# Nanobody mutations against a Flavobacteriia thioredoxin family protein

The target is a thioredoxin family protein from Flavobacteriia, possibly a single domain of it.

Target sequence: MSKFGELIDAQVPVLIDFFTEWHEQSISMNETIRHVAAALGDKARVIKIDVDKNKELAEALRIKGLPTFMIYKNGQMVWRQSGEFDANTLITIIQEQA

Starting nanobody (VHH) sequence: QVKLQESGGGLVQPGESLTLSCAVSVRDFSRLALGWYRQAPGKQREMVASITRKGITWYLDSVKGRFTVSRDNTKNTVKLQMNSLKPEDTAIYYCNALDIRPTSVSSYWGQGTQVTVSS

The predicted pose of the binder on its target:
């Protein structure tokens, strides 16, 4: 099982934030992501992946816009979208996957 | 396409209760995730409660045990029962609906209803 496969192999929803350190919009989501993690606690897993440090994975997943968010449940992608989101919207989307 | 209308707001004394209701005009109400938000003067809008399609609820810590969100998929309504109201609950309350698809999310809002708890 790949390292990415291990990260998404969880019974709780896994939110993944694909970002890069030079992209202002993806950096601006840091406080939102902290809010989501605090609000959901152990009911969700929140992971950030730097696309510049994971270029083969980003290419395989066809990451084109930043930030890109994905939600996995039981190893399956159940939602993905590029762009900025507020914390409450992300919380609600994640809870829909529980 | 999706229209939301809140009702049930008003002026109450501390410790009293109110029930807010949101009527949702949509083709498939059972598909929506629903929530209640509030905004006090000079403050940012905050989520108070939400309820998923499956009935899983979430509450802001300051309202847990006092507020209850519920949905009626037969009448296309979402309700917020607000008990033990406090002056800090004074705000405009908004109904929200999310249509979550695998690659998109659409958000719809009502116009709000005022709740005032006298101090």

The target site combines a strand (Val78 to Gln81), loop residue Phe85 and a helix (Asn88 to Glu96). The binder's CDR3 lies along the strand and reaches the helix, which CDR1, CDR2 and the framework also touch. Numbering is sequential along each chain.

All structures and binding effects here are computed, not measured, however plausible they look. Each variant is built on the baseline, the best design so far.

## Variant 1

Problem: What is the expected effect of I56T in CDR2 with S104E in CDR3?

Solution: Binding is likely impaired. The binder's Ile56 packs against target Ala98, whereas the smaller, polar threonine makes no stable contact. Glu104, like the serine, only grazes target Trp79 and Gln81, and binder Arg101 loses its backbone hydrogen bond to Trp79. Either mutation could be responsible.

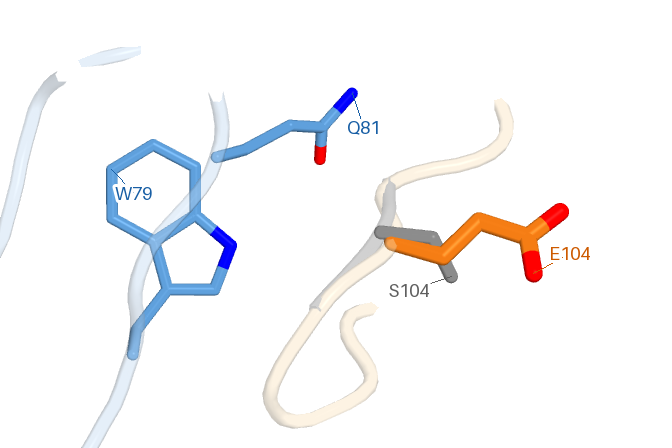
S104E near target Trp79 and Gln81, with the old side chain gray, the new one orange and target residues blue. In every panel, a dashed line is a polar contact in that particular model; the text goes by what most predictions agree on, which may be fewer bonds.

## Variant 2

Problem: Does W58F in CDR2 lose or gain affinity?

Solution: It gains predicted affinity. Trp58 rests on target Gln95, while phenylalanine keeps that contact and adds target Ala39 and Ile91. The smaller ring may settle more easily against these nonpolar side chains. W58F joins the baseline.

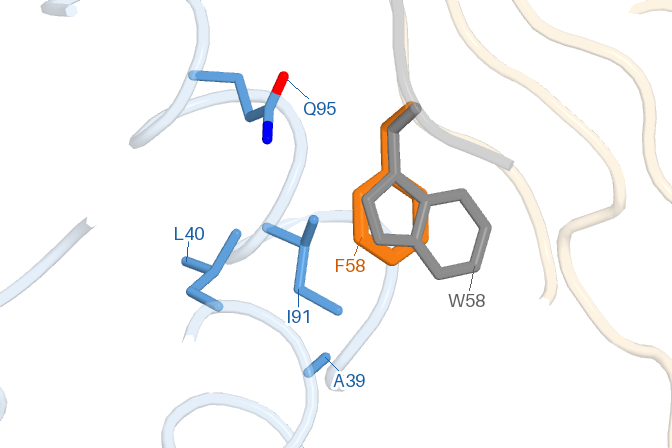
W58F with target Ala39, Leu40, Ile91 and Gln95.

## Variant 3

Problem: Are T52R in CDR2 and I100Q in CDR3 likely to reinforce the interaction?

Solution: No, they likely undermine it severely. In the baseline, Thr52 sits against target Gln95 and Glu96, and Ile100 against target Ile93 and Glu96. The variant has no reliable pose. Arginine may be too long, or glutamine too polar, but this pair cannot separate the two.

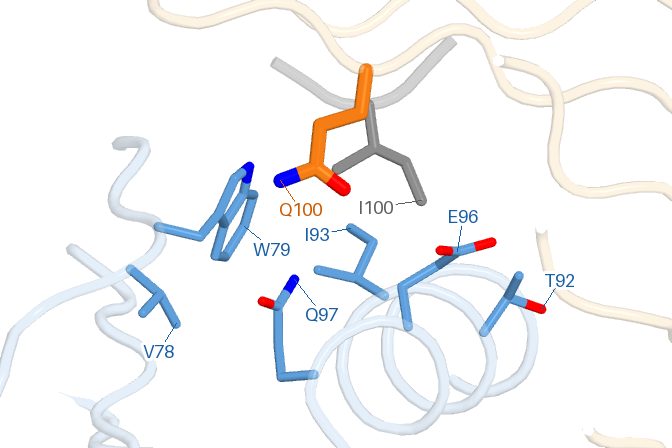
I100Q, with the variant laid onto the earlier design's pose, near target Trp79, Ile93 and Glu96.

## Variant 4

Problem: Should R53I in CDR2 be a priority when choosing binders to make?

Solution: No, predicted binding falls. Isoleucine keeps the packing and backbone hydrogen bond with target Glu96 but cannot form arginine's salt bridge to it. Binder Phe58 also leaves target Ile91, while Ser104 gains a backbone hydrogen bond to target Trp79. The lost charge pairing is a plausible cause.

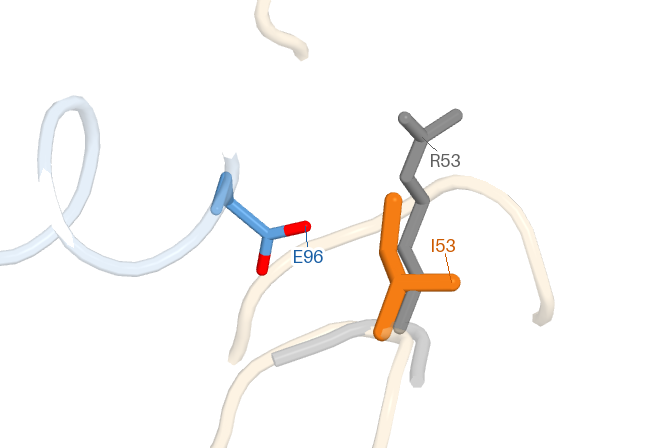
R53I beside target Glu96.

## Variant 5

Problem: Would you expect R101H in CDR3 to loosen the binder's hold?

Solution: No, the predicted hold is about the same. Arg101 makes a backbone hydrogen bond to target Trp79, which histidine only brushes. Neither that bond nor the arginine side chain seems essential. The baseline keeps Arg101.

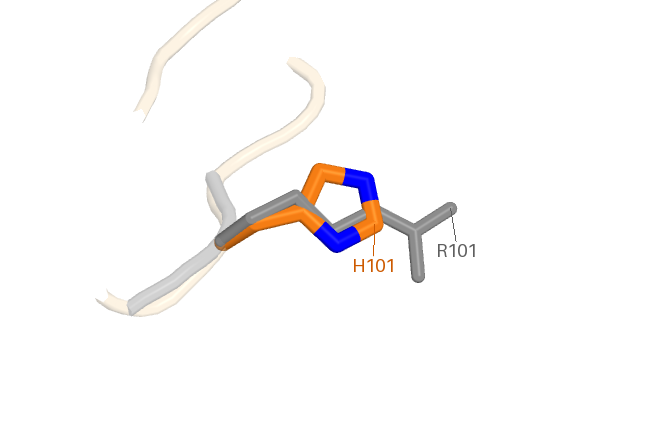
R101H, with no target residue close enough to be drawn.

## Variant 6

Problem: How should T52I in CDR2 with T103N in CDR3 compare with the baseline?

Solution: Binding is likely improved. Ile52 packs on target Gln95 and Glu96 as threonine does, perhaps covering their side-chain carbons better. Position 103 remains marginal to the target strand. Binder Lys54 gains a hydrogen bond to the backbone of target Ala98, Ser104 gains a backbone bond to Trp79, and Val105 reaches Thr89, although Phe58 leaves Ala39 and Ile91. Neither mutation can be credited alone, and both join the baseline.

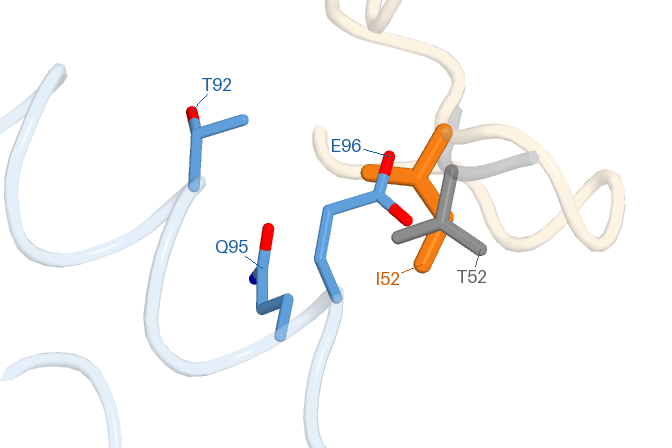
T52I with target Thr92, Gln95 and Glu96.

## Variant 7

Problem: Is affinity lost or gained with P102A and S104T, both in CDR3?

Solution: Predicted affinity drops sharply. Ala102 keeps proline's backbone-to-backbone hydrogen bond with target Arg80, but Thr104 loses serine's backbone bond to Trp79 and only skims the strand. Binder Arg53 gains a salt bridge to target Glu96. Losing proline's rigidity or adding a branch at 104 may unsettle the loop.

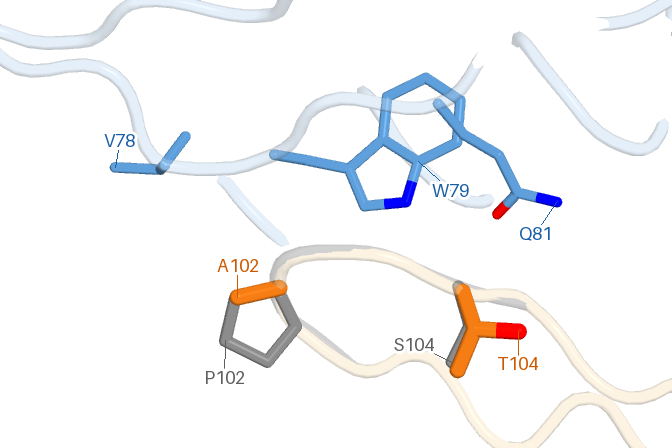
P102A and S104T with target Val78, Trp79 and Gln81.

## Variant 8

Problem: Are I52H and F58L, both in CDR2, likely to strengthen the interaction?

Solution: No, they likely weaken it greatly. His52 still meets target Gln95 and Glu96, and Leu58 grazes Ile91 and Gln95, the latter much as phenylalanine does. Binder Lys54 loses its bond to target Ala98, while Arg53 gains the Glu96 salt bridge. These modest shifts do not explain so large a drop.

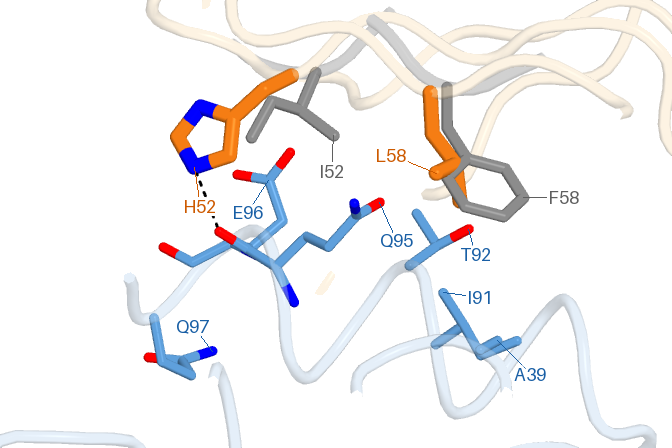
I52H and F58L near target Ile91, Gln95 and Glu96.

## Variant 9

Problem: Does V105Y in CDR3 deserve priority?

Solution: No, predicted binding falls steeply. Val105 nestles against target Phe85, Thr89 and Ile93 and makes a backbone hydrogen bond to Gln81. Tyrosine touches all four but loses the bond. Its large ring probably pushes the backbone away from the strand.

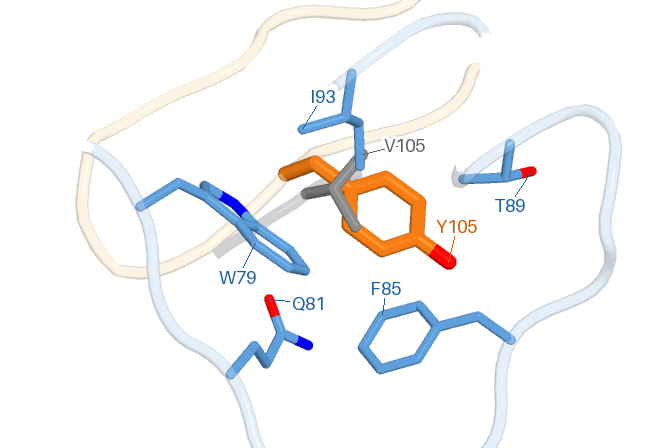
V105Y with target Gln81, Phe85, Thr89 and Ile93.

## Variant 10

Problem: Would I52W in CDR2 with S104P in CDR3 loosen the hold?

Solution: Yes, the predicted hold is far weaker, and no trustworthy pose emerges. Tryptophan may crowd target Gln95 and Glu96, where Ile52 sits. Proline lacks a backbone NH and could disrupt Ser104's bond to target Trp79. Either might suffice.

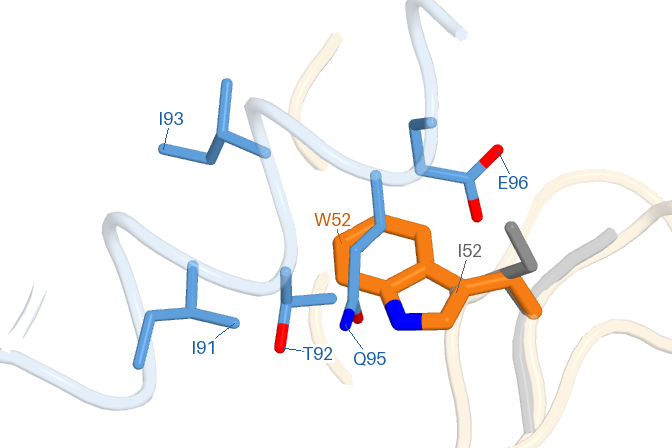
I52W, with the variant laid onto the earlier design's pose, near target Thr92, Gln95 and Glu96.

## Variant 11

Problem: What binding outcome is expected for A33Y in CDR1?

Solution: Binding is likely much impaired. Ala33 lies against target Glu96, and with tyrosine the binder has no dependable placement. There appears to be room for a methyl group here, but not an aromatic ring.

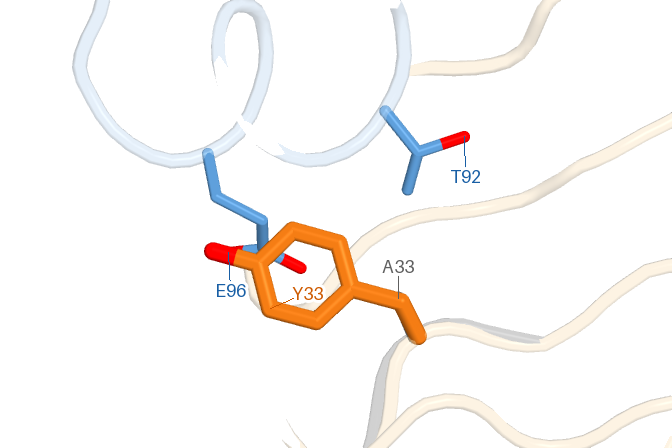
A33Y, with the variant laid onto the earlier design's pose, near target Thr92 and Glu96.

## Variant 12

Problem: Does I100L in CDR3 lower or raise affinity?

Solution: It greatly lowers predicted affinity. Leucine keeps isoleucine's contacts with target Ile93 and Glu96 and adds Trp79. Binder Arg53 gains the Glu96 salt bridge, while Arg101 loses its bond to Trp79, a loss tolerated in variant 5. The contacts do not account for the drop, though isoleucine's branching near the backbone may help shape the loop.

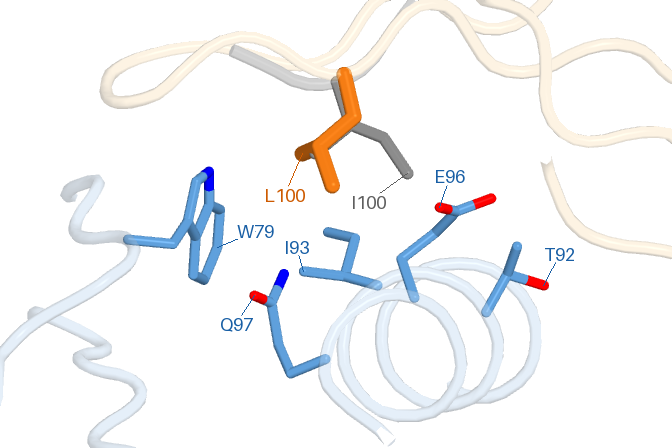
I100L with target Trp79, Ile93 and Glu96.

## Variant 13

Problem: Is V105W in CDR3 likely to reinforce the interaction?

Solution: No, it likely undermines it badly. No credible pose replaces valine's fit against target Phe85, Thr89 and Ile93 or its bond to Gln81. Together with V105Y, this suggests a hydrophobic patch too confined for large rings.

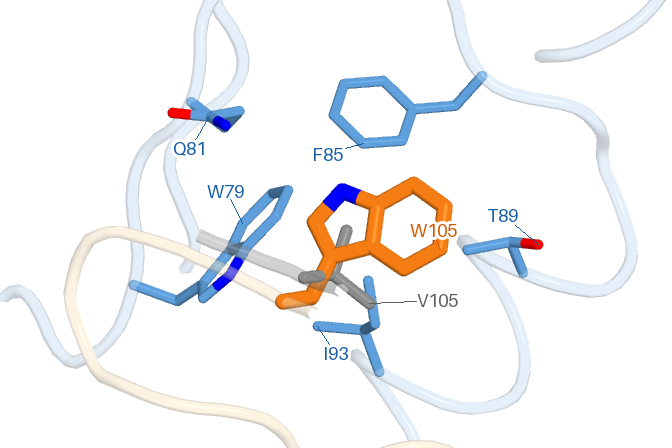
V105W with target Gln81, Phe85, Thr89 and Ile93.

## Variant 14

Problem: Should I100Q in CDR3 be prioritized on its own?

Solution: No, predicted binding falls drastically, and the pose is uncertain. A polar amide is probably a poor substitute for isoleucine against target Ile93. This mutation alone could explain variant 3, leaving the effect of T52R unknown.

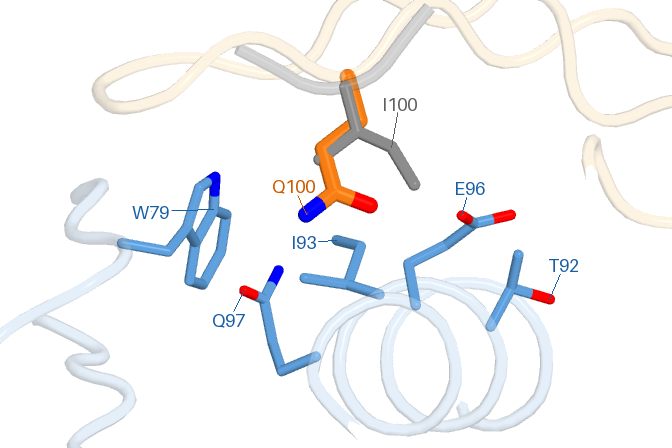
I100Q with target Trp79, Ile93 and Glu96.

## Variant 15

Problem: Would you expect L98F in CDR3 to loosen the hold?

Solution: Yes, it is predicted to loosen it greatly. The binder's Leu98 packs on target Thr89 and Thr92, and so does phenylalanine, so the contacts offer no explanation. A rigid, flat ring may fit this helix face less well.

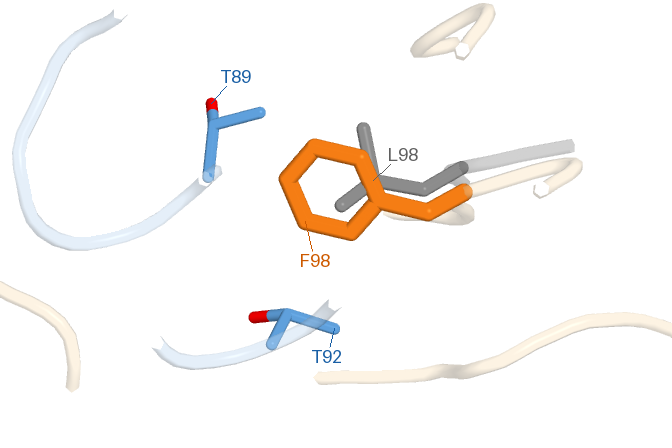
L98F with target Thr89 and Thr92.

## Variant 16

Problem: How should L98T in CDR3 compare with the baseline?

Solution: Binding is likely far weaker. Threonine retains target Thr92 but loses Thr89. Binder Met47 leaves target Asn88 and Arg101 loses its Trp79 bond, although Ser50 gains a hydrogen bond to Gln95. With both smaller and larger replacements faring poorly, leucine's size and shape seem to matter.

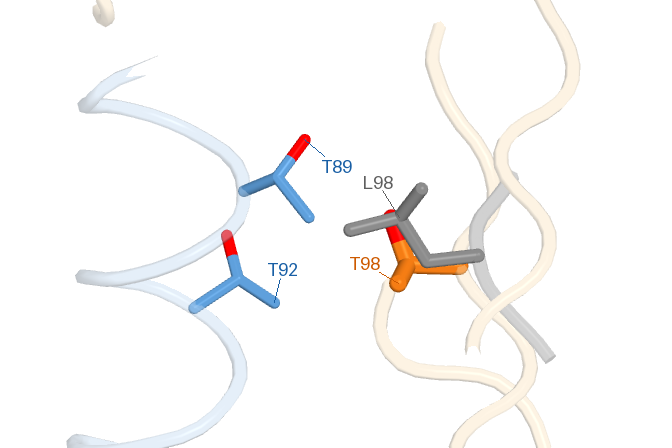
L98T with target Thr89 and Thr92.

## Variant 17

Problem: Does F58V in CDR2 with S104F in CDR3 lose or gain affinity?

Solution: It loses much of its predicted affinity. Val58, like phenylalanine, has little contact with target Gln95. Phe104 forfeits the backbone bond to target Trp79, and binder Val105 slips off Thr89. Bulk at 104 may displace the loop, though F58V could also contribute.

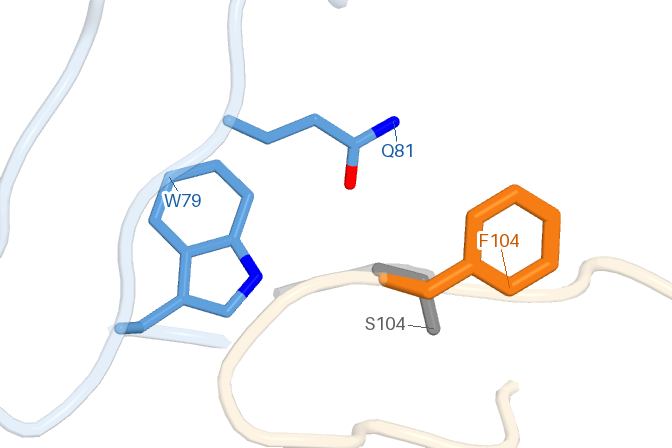
S104F with target Trp79 and Gln81.

## Variant 18

Problem: Is S50K in CDR2 likely to strengthen the interaction?

Solution: Yes, it likely does. Ser50 scarcely reaches target Gln95, whereas lysine hydrogen-bonds to both Thr92 and Gln95 and packs against Thr92. Its length appears to bring a donor within reach of these polar helix residues, outweighing binder Met47's lost contact with target Asn88. S50K joins the baseline.

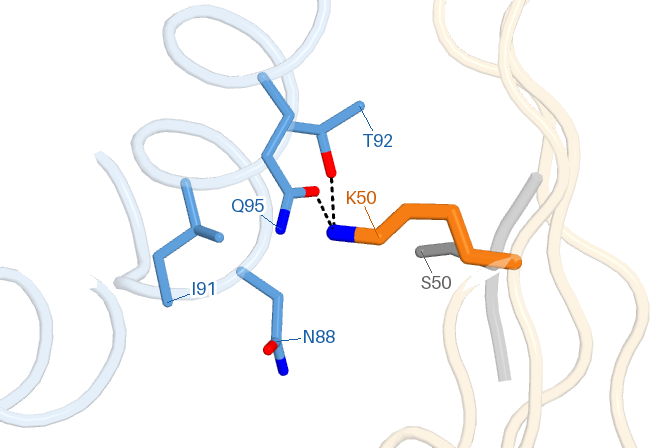
S50K with target Asn88, Ile91, Thr92 and Gln95.

## Variant 19

Problem: Is F58E in CDR2 worth prioritizing?

Solution: No, predicted binding falls. Phe58 packs on target Gln95 in this baseline, and glutamate hydrogen-bonds to it instead. Binder Ile52 gains packing on Gln95, but Tyr37 loses its packing on target Asn88, and Lys50 on Thr92. The new bond apparently does not compensate for the ring and these contacts.

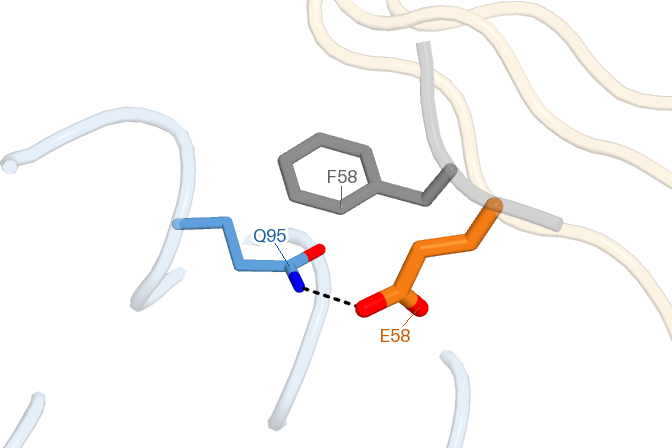
F58E beside target Gln95.

## The resulting design

The best design overall is variant 18, carrying S50K, T52I, W58F and T103N. It has a confidently modelled interface and is predicted to bind far better than the start.

Final sequence: QVKLQESGGGLVQPGESLTLSCAVSVRDFSRLALGWYRQAPGKQREMVAKIIRKGITFYLDSVKGRFTVSRDNTKNTVKLQMNSLKPEDTAIYYCNALDIRPNSVSSYWGQGTQVTVSS

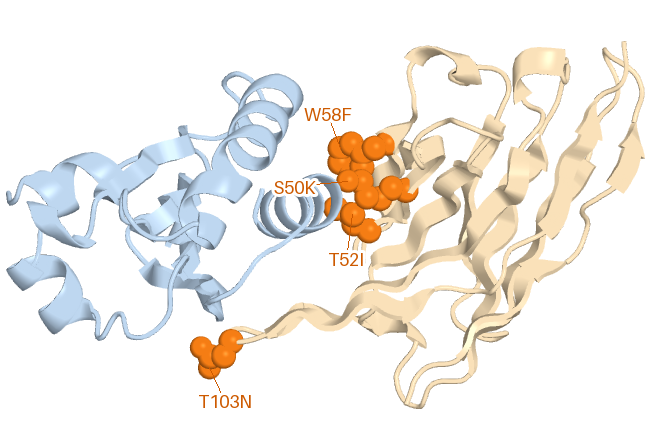
The whole final complex, with the target pale blue, the binder pale orange and side chains that differ from the start as orange spheres.

## What this target wants from a binder

The predictions favor closely fitted aliphatic side chains in CDR3: Leu98 on target Thr89 and Thr92, Ile100 on Ile93, and Val105 on Phe85, Thr89 and Ile93. They also favor a loop whose backbone bonds to the target strand from Trp79 to Gln81. Keeping the binder's Pro102 and Ser104 is prudent, although neither is changed in isolation, while position 101 tolerates histidine.

Along the helix, they favor a long hydrogen-bond donor, Lys50, reaching target Thr92 and Gln95, with Phe58 against Gln95 and Arg53 beside Glu96. Binder Ile52 also sits on Glu96, though its benefit is seen only together with Asn103, and framework Tyr37 covers target Asn88.

The changes to avoid are large rings at binder positions 33, 98 and 105, polar replacements at 98 and 100, isoleucine at 53 and glutamate at 58. Even exchanging Ile100 for leucine is predicted to be costly, so matching shape appears to matter as much as matching hydrophobicity.